Shaping a minibinder for a bacterial CHC2-type zinc finger protein

How can a small helical protein cover exposed nonpolar side chains while also accommodating the acidic and basic groups beside them? That is the problem at this site on the target, a bacterial zinc finger CHC2-type domain-containing protein.

Target sequence: MSKSIQEALLDLKARQEAGEKMPCPRCGRDTMKPDLHTNALSRHADGIYVCDDCGTAEAMLDFMRNPLPLECWAQFREGEATADFKAVPGEEALKTIKAEHVPRLIRIFQQWKAGTDFKALRIAAMKECPGLTQIWEEPFQALYTVADGEIVIRFRQNNDAVEVAADHLTKAK

Starting binder, 79 residues: NSGLSSSSARDYRDFLFRIIVQLSLALPGVTAEQVEEIKRLTAEEVRRAAERGEPYHDARPRLLDFVLEQLRDPVAENQ

Modelled complex:
């Protein structure tokens, strides 16, 4: 991948305008509505449409002055991760997250506590933890969108140990 | 009467759930009490739009603006 992000954005815009069906360029999920203009116009990539969930997330992140960097977008991430937890029930997703992602996120949390720049850590987390929807600082939390809701993983330093709590927030039926 | 399609009903539910989750991530300077009130107010706005049979994609910009206004002017200022 030698294209600049600017060149990739122009290509993506032309593809959407030509009517190409594609996954959401931000989250990578199969959530784009068929009529392009009923999707959300991105606040963070001029002229690009994203799915409704991503449009909502962009608004909230823009308010917090913490937009998702373009290199974290599914369309632009190198080594494209295949884990799409949105199609996976939370109980099943949580097993993979606890076994594979939590150890990596603990290391990232420790680097954050040690003063490493959060922007760099956020990019690393998105690359190392395929399917991670969002990560925040203060408090340090990771969010995963799953088939039946959301999983929030919270990290807290307790003396010599990192305490990890996972909550599975299920959708109303 | 309720002419709301099943896809719009799902979209409204997903929107509200996502807003609730985003608010629960403990935004700087926002108390848990403020979060609960904004969640209640947003749910009421969603309910009203759905009861009118308003399609989700028509209501979404207005619903987003409502949430952002509540965050800019936290509920504690209204009490």
């Amino acid at each position: 991948m030698s294209k600049s992000i600017q060149e990739a954005l122009l290509d993506l815009k032309a593809r959407q305008e030509a009517g190409e069906k594609m996954p959401c360029p931000r989250c990578g999920r199969d959530t784009m509505k068929p009529d392009l203009h009923t999707n959300a116009l991105s606040r963070h990539a001029d002229g690009i449409y994203v799915c409704d969930d991503c449009g909502t997330a962009e608004a909230m992140l823009d308010f917090m002055r913490n937009p998702l960097p373009l290199e974290c977008w599914a369309q632009f991430r190198e080594g494209e991760a295949t884990a799409d937890f949105k199609a996976v029930p939370g109980e099943e997703a949580l097993k993979t997250i606890k076994a594979e992602h939590v150890p990596r996120l603990i290391r990232i949390f420790q680097q954050w506590k040690a003063g490493t720049d959060f922007k760099a850590l956020r990019i690393a987390a998105m690359k190392e933890c395929p399917g991670l929807t969002q990560i925040w600082e203060e408090p340090f939390q990771a969010l995963y969108t799953v088939a039946d809701g959301e999983i929030v993983i919270r990290f807290r330093q307790n003396n010599d140990a990192v305490e990890v709590a996972a909550d599975h927030l299920t959708k109303a039926k | 009467n309720s002419g709301l399609s099943s896809s719009s009903a799902r979209d409204y539910r997903d929107f509200l759930f996502r807003i609730i989750v985003q608010l629960s991530l403990a935004l700087p300077g926002v108390t848990a009490e403020q979060v609960e009130e904004i969640k209640r107010l947003t749910a009421e706005e969603v309910r009203r739009a759905a009861e009118r049979g308003e399609p989700y994609h028509d209501a979404r910009p207005r619903l987003l603006d409502f949430v952002l206004e509540q965050l800019r002017d936290p509920v504690a200022e209204n009490q």

At the start, binder helices 1 and 3 and a loop meet a target surface that includes Thr56, Ala59, Met60, Phe63 and Met64. Binder Asp11, Arg18 and Arg60 form salt bridges with target Lys33, Asp53 and Asp52, respectively. All structures and outcomes here come from computation, not from experiment. Every mutation is made in the binder, on the best design so far, called the current lead.

1. Problem: What do Phe17Leu, Tyr56His and Leu64Met do together? Phe17, in helix 1, has no stable target contact. In helix 3, Tyr56 grazes target Lys33 and Asp52, and Leu64 rests on target Thr56 and Ala59. Solution: The modelled interaction gets weaker, so the starting design remains the current lead. The variant cannot be placed reliably, which leaves the cause open.

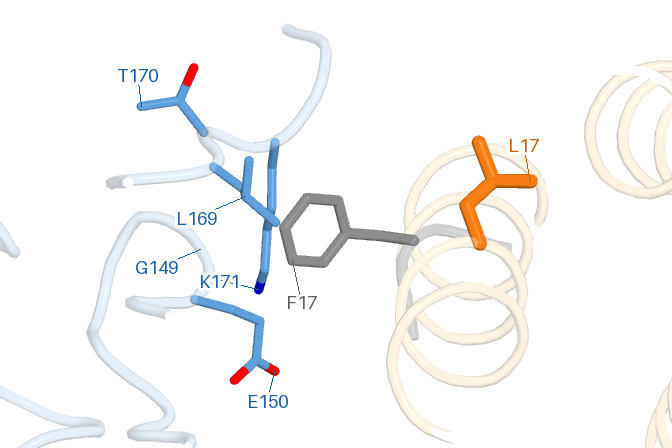
Phe17Leu overlaid on the earlier pose near target Glu150 and Leu169, with the old side chain gray, the new one orange and target residues blue. These views use one predicted model apiece and draw its polar contacts as dashes; some don't hold up in repeat predictions, and the text doesn't count them.

2. Problem: What follows from Phe17Arg, Gln22Glu, Ala26Thr and Arg60Asp? Phe17 lacks a regular partner, Gln22 in helix 1 meets target Met60, and loop residue Ala26 brushes target Pro139. Arg60, in helix 3, touches target Ala40 and pairs with Asp52. Solution: The predicted effect is negative, and no dependable pose emerges. Acidic groups may be poor neighbours for target Met60 and Asp52, although no single mutation can be blamed.

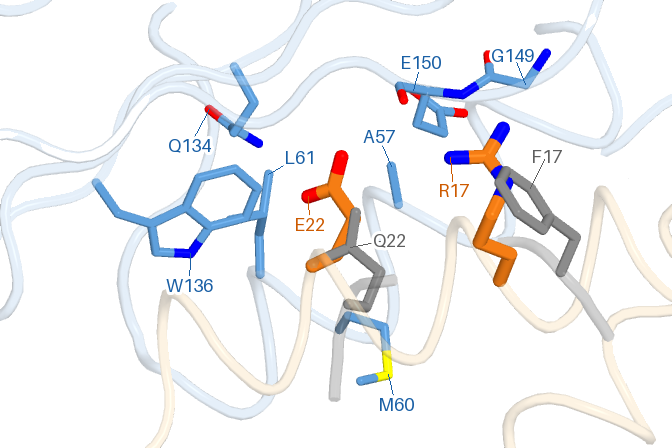
Gln22Glu and Phe17Arg overlaid on the earlier pose, with target Ala57, Met60 and Leu61.

3. Problem: How does the binder respond to Gln22Phe, Ser24Asp, Pro61Arg and Leu64Ile? Gln22 touches target Met60, and Leu64 touches target Thr56 and Ala59. Ser24 (helix 1) and Pro61 (helix 3) make no lasting contact. Solution: The modelled interaction gets much stronger, and all four mutations enter the current lead. In a shifted pose, Phe22 spans target Met60 and Met64, while binder Ile19 and Leu68 also reach Met60. Ile64 retains target Thr56, Arg61 approaches the similarly charged target Arg43, and Asp24 has no steady partner. Better burial of the methionines is a plausible reason, but this trial cannot divide the credit.

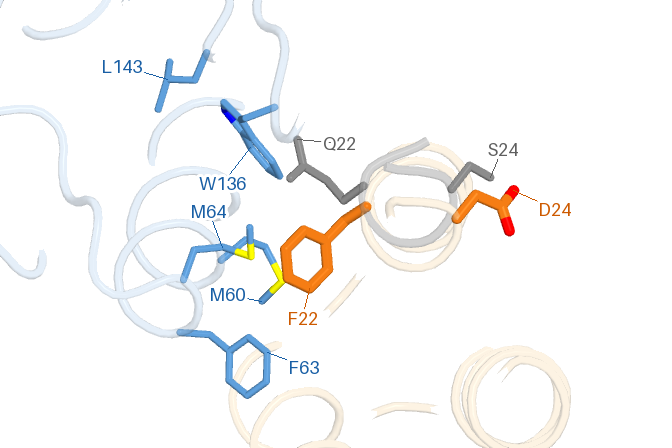
Gln22Phe and Ser24Asp, with target Met60, Phe63 and Met64.

4. Problem: What happens with Asp14Ala and Phe15Leu in helix 1, plus Asp58Glu in helix 3? Phe15 lightly touches target Thr56, and neither aspartate holds a contact. Solution: This combination weakens the modelled interaction. Contacts at the mutated positions are unchanged. Binder Arg61 gains a hydrogen bond to the backbone of target Leu41, but binder Ile19 and Leu68 leave target Met60, suggesting an indirect cost in packing.

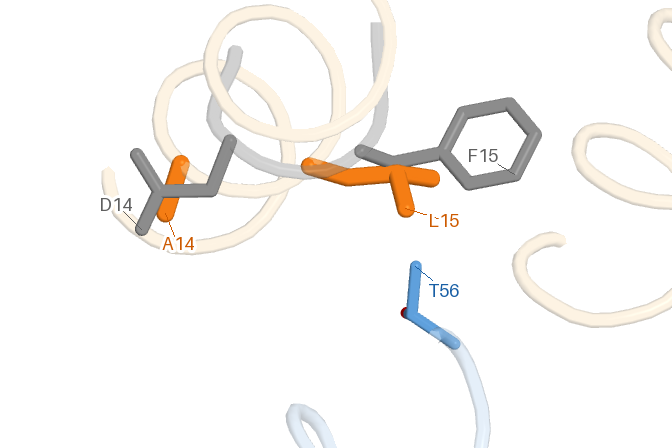
Phe15Leu and Asp14Ala, with target Thr56.

5. Problem: His57, in helix 3, lies against target Thr38. What does His57Trp do alone? Solution: The predicted effect is strongly negative. No trustworthy pose is available, but the larger, less polar indole ring may not fit where the histidine sits.

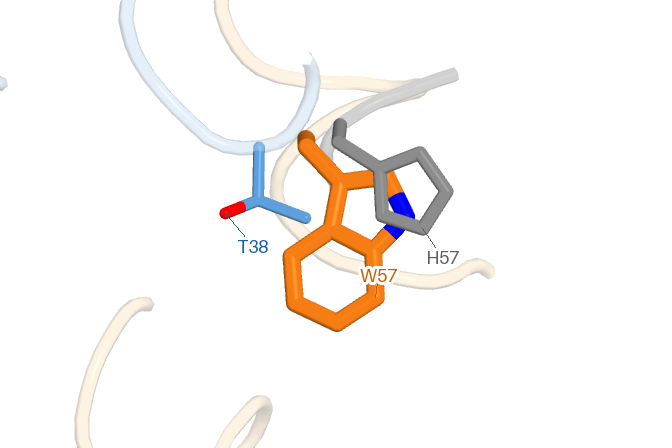
His57Trp, with target Thr38.

6. Problem: How do Leu27Pro, Ala32Glu, Arg60Ile and Arg61Pro fare? Loop residue Leu27 touches target Met64, Ala32 in helix 2 has no regular partner, and Arg61 is near target Arg43. Arg60 pairs with target Asp52, hydrogen bonds to the target backbone at Thr38 and Asn39, and sits near target Lys33. Solution: The modelled interaction gets much weaker. The pose shifts, with Pro27 on target Phe63, Ile60 against target Asp52 and Glu32 grazing target Lys119. The salt bridges from binder positions 11 and 60 disappear. Lost polar contacts or a proline within helix 3 may contribute, though the starting design also has Pro61.

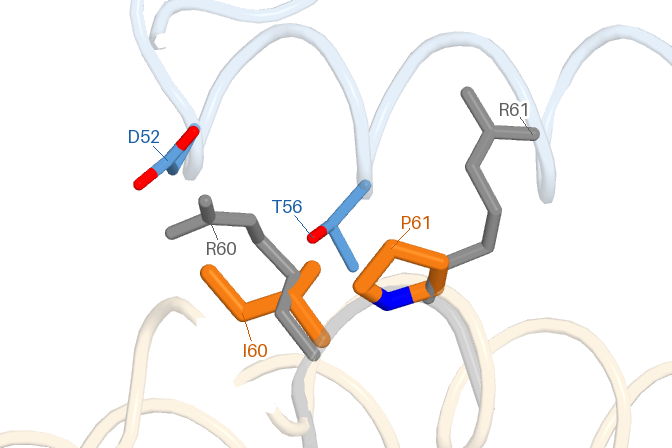
Arg60Ile and Arg61Pro near target Asp52 and Thr56, with the old binder overlaid on the new pose.

7. Problem: What comes of Phe22Glu, Leu27Arg, Arg61Lys and Leu71Ile? Phe22 covers target Met60 and Met64, Leu27 shares that Met64, Arg61 neighbours target Arg43, and Leu71 in helix 3 meets target Phe63. Solution: A large negative effect is predicted, and the binder's placement becomes uncertain. Two charged side chains facing the methionines are a likely liability, since charges are costly to remove from water.

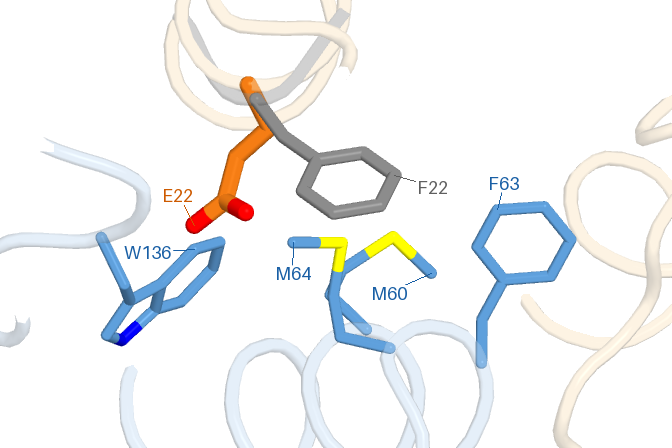
Phe22Glu overlaid on the earlier pose, with target Met60, Phe63 and Met64.

8. Problem: What if Phe22Gln alone restores the original residue in place of the ring on target Met60 and Met64? Solution: The modelled interaction gets weaker. The pose shifts, Gln22 keeps only target Met60, and binder Ile19 and Leu68 lose that methionine, although binder Leu71 gains it. This isolates a contribution from Phe22, probably through its broad nonpolar surface.

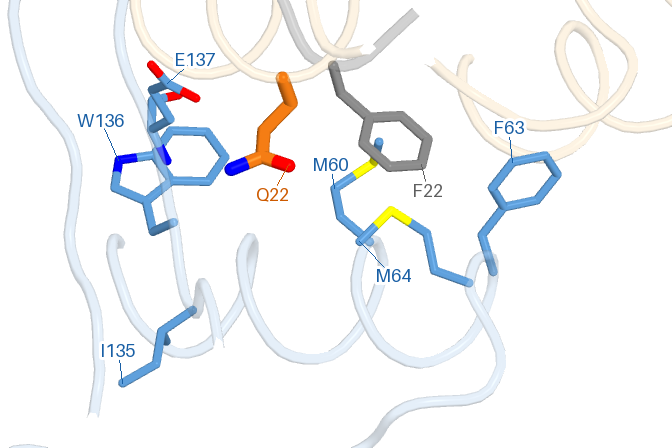
Phe22Gln, with target Met60, Met64 and Trp136.

9. Problem: What is the effect of Phe22Gln, Leu27Pro, Ala50Lys and Arg61Pro? Phe22 and Leu27 cover the target methionines, Arg61 lies near target Arg43, and Ala50 in helix 2 has no stable contact. Solution: The predicted effect is strongly negative, with no reliable structure to inspect. Losing Phe22 probably explains part of it, while the other contributions cannot be separated.

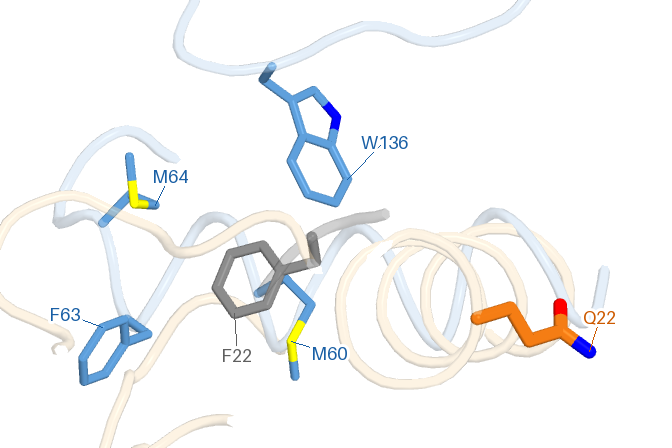
Phe22Gln overlaid on the earlier pose, with target Met60, Phe63 and Met64.

10. Problem: What do Leu25Lys, His57Phe, Arg60Leu and Ile64Lys do? Leu25, in helix 1, has no steady partner. His57 touches target Thr38, Arg60 engages that target loop and Asp52, and Ile64 rests on target Thr56. Solution: The result is a far weaker modelled interaction and an unresolved pose. Burying a lysine at position 64 could be costly, as could replacing His57 with a nonpolar ring.

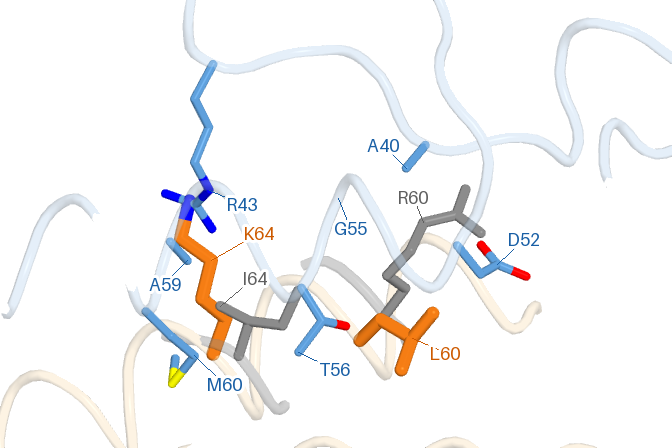
Arg60Leu and Ile64Lys overlaid on the earlier pose, with target Asp52, Thr56 and Ala59.

11. Problem: How do Phe22Leu, Leu27Met, Ile64Gly and Asp65Asn change things? Phe22 and Leu27 lie on the target methionines, Ile64 meets target Thr56, and Asp65 in helix 3 forms a salt bridge with target Arg43. Solution: The modelled interaction weakens sharply. In a different pose, Leu22 touches target Ala57, Met60 and Leu61, and Met27 touches target Phe63 and Met64. However, Gly64 hardly reaches target Thr56, and Asn65 loses the salt bridge. Those losses, with glycine's tendency to loosen helices, may outweigh the new packing.

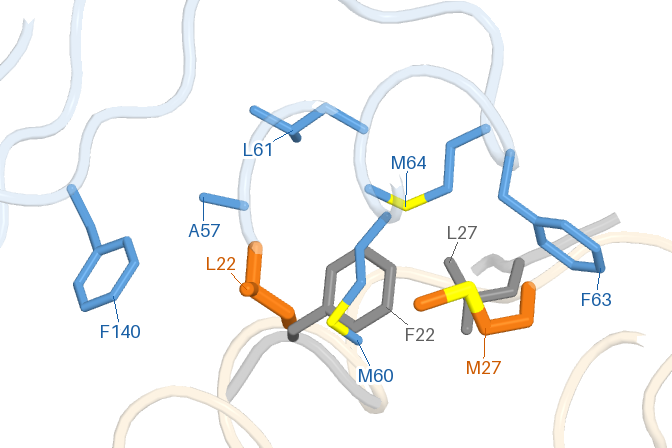
Phe22Leu and Leu27Met near target Met60, Phe63 and Met64, with the old binder overlaid on the new pose.

12. Problem: What results from Arg18Ser, Phe22Arg, Arg60Gln and Ile64Leu? Arg18, in helix 1, pairs with target Asp53, and Arg60 with target Asp52. Phe22 covers the target methionines, while Arg18 and Ile64 both touch target Thr56. Solution: The predicted effect is large and negative, and the binder has no well-defined position. Removing two partners for the target aspartates while putting a charge on the nonpolar patch may be responsible.

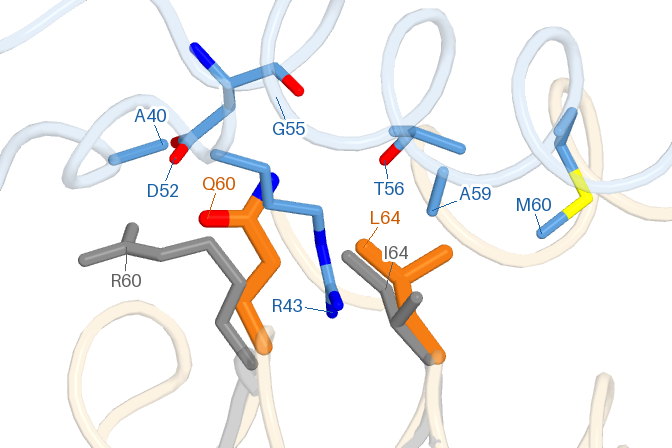
Arg60Gln and Ile64Leu overlaid on the earlier pose, with target Ala40, Asp52 and Thr56.

13. Problem: What happens with Leu27Pro, Ile38Val and Pro74Ala? Leu27 touches target Met64, whereas Ile38 (helix 2) and Pro74 (helix 3) have no lasting target contact. Solution: The modelled interaction gets stronger, and all three mutations join the current lead. Pro27 meets target Phe63, binder Pro28 takes up target Met64, and binder Phe22 extends to target Ala57 and Leu61, although binder Leu68 leaves target Met60. Val38 and Ala74 gain no contacts. A stiffer loop may fit the patch better, but Pro27 is not tested alone and also appears in the losing variants of trials 6 and 9.

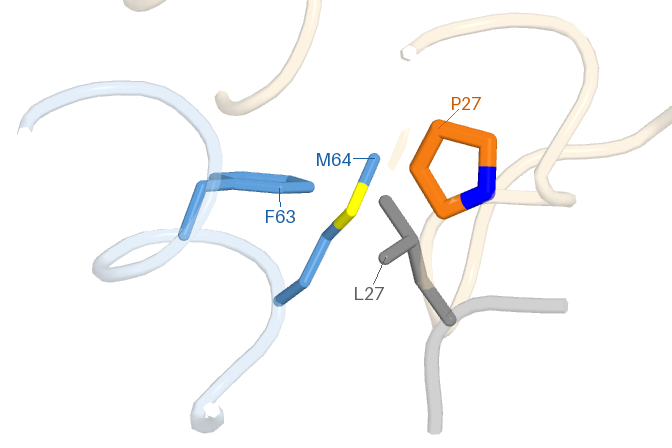
Leu27Pro, with target Phe63 and Met64.

14. Problem: How does the binder respond to Asp11Arg, Phe15Glu, Arg18Tyr and Leu71Ile? In helix 1, Asp11 pairs with target Lys33, Phe15 rests on target Thr56, and Arg18 pairs with target Asp53. Leu71 meets target Phe63. Solution: A much weaker interaction is modelled, without a credible pose. Mismatched charge is a reasonable suspect, since position 11 now has the same sign as its former partner and position 18 becomes neutral.

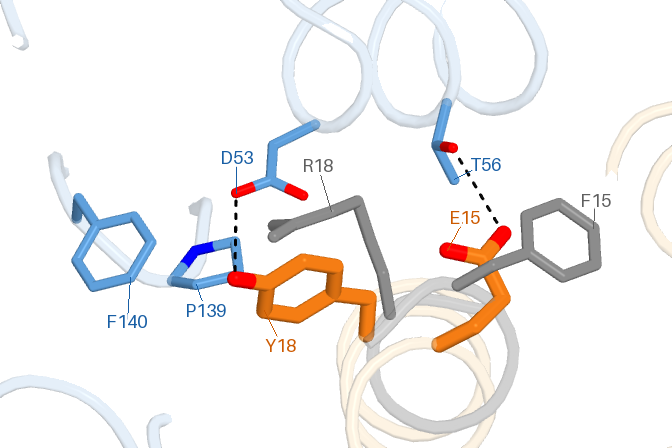
Arg18Tyr and Phe15Glu, with target Asp53, Thr56, Pro139 and Phe140.

15. Problem: What follows from Ile19Gly, Phe22Gly, Leu25Asn and Arg61Asp? Between them, Ile19, Phe22 and Leu25 in helix 1 cover target Thr56, Ala57, Met60, Leu61, Met64 and Pro139. Arg61 is near target Arg43. Solution: The predicted effect is heavily negative, and the new contacts cannot be established. Stripping away three nonpolar side chains probably uncovers the patch, and two glycines may also destabilize the helix.

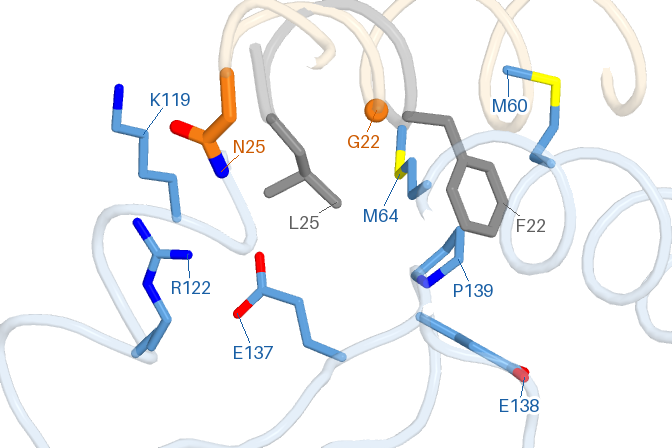
Phe22Gly and Leu25Asn overlaid on the earlier pose, with target Met60, Met64 and Pro139.

16. Problem: What does Arg60Asn do alone? On the target, this arginine pairs with Asp52, touches Ala40, hydrogen bonds to the backbone of Thr38 and Asn39, and lies near Lys33. Solution: The predicted effect is positive, and Asn60 enters the current lead. It only brushes target Asn39 and Asp52. However, binder Arg18 gains a hydrogen bond to target Thr56, while binder Arg61 bonds to the backbone of target Leu41 and lies against target Arg43. A short, neutral, polar side chain may ease repulsion from target Lys33 and let other residues settle, offsetting the lost salt bridge.

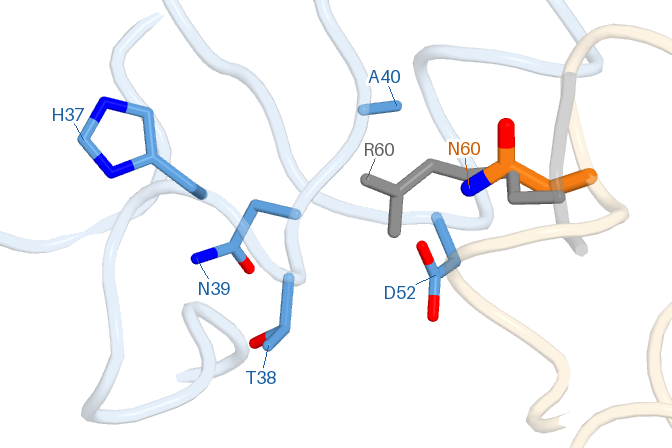
Arg60Asn, with target Thr38, Asn39, Ala40 and Asp52.

17. Problem: What does Arg18Phe do alone? Arg18 lies along target Asp52, Asp53 and Thr56, with a salt bridge to Asp53 and a hydrogen bond to Thr56. Solution: The modelled interaction gets far weaker, so Arg18 stays. Phe18 touches target Asp53, Thr56, Pro139 and Phe140 but supplies neither polar bond. Binder Asp11 also loses target Lys33, and binder Arg61 loses its bond to target Leu41. Extra nonpolar contact apparently cannot replace a positive charge beside these aspartates.

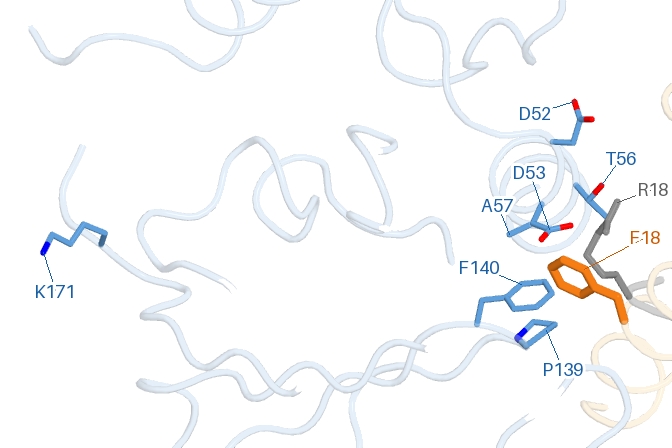
Arg18Phe, with target Asp52, Asp53, Thr56, Pro139 and Phe140.

The best design overall comes from trial 16 and carries Gln22Phe, Ser24Asp, Leu27Pro, Ile38Val, Arg60Asn, Pro61Arg, Leu64Ile and Pro74Ala. Its modelled interaction is much stronger than that of the starting binder, and its interface is predicted with confidence.

Final sequence: NSGLSSSSARDYRDFLFRIIVFLDLAPPGVTAEQVEEVKRLTAEEVRRAAERGEPYHDANRRLIDFVLEQLRDAVAENQ

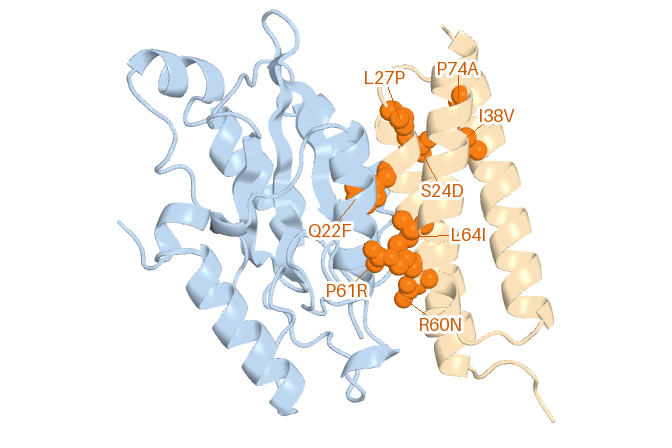
The whole final complex, with the target pale blue, the binder pale orange and side chains that differ from the start as orange spheres.

What does this target want from a binder? The predictions favor broad nonpolar coverage around target Met60, Phe63 and Met64. Binder Phe22 is central and outperforms glutamine in a direct comparison. Around it, binder Ile19 and Val67 cover target Met60, binder Leu25 and Pro28 cover target Met64, and binder Pro27, Pro28, Leu68 and Leu71 surround target Phe63.

At the polar edge, the predictions favor binder Arg18 against target Asp53 and Thr56, histidine over tryptophan at binder position 57, and asparagine over arginine at binder position 60. Binder Asp11 and Asp65 pair with target Lys33 and Arg43, and binder Arg61 bonds to the target backbone, though none of these three is tested alone. Avoid trading Arg18 for an aromatic ring. The combined mutations also argue, less directly, against charges or glycine at binder positions 22 and 64, where the predictions favor substantial nonpolar side chains.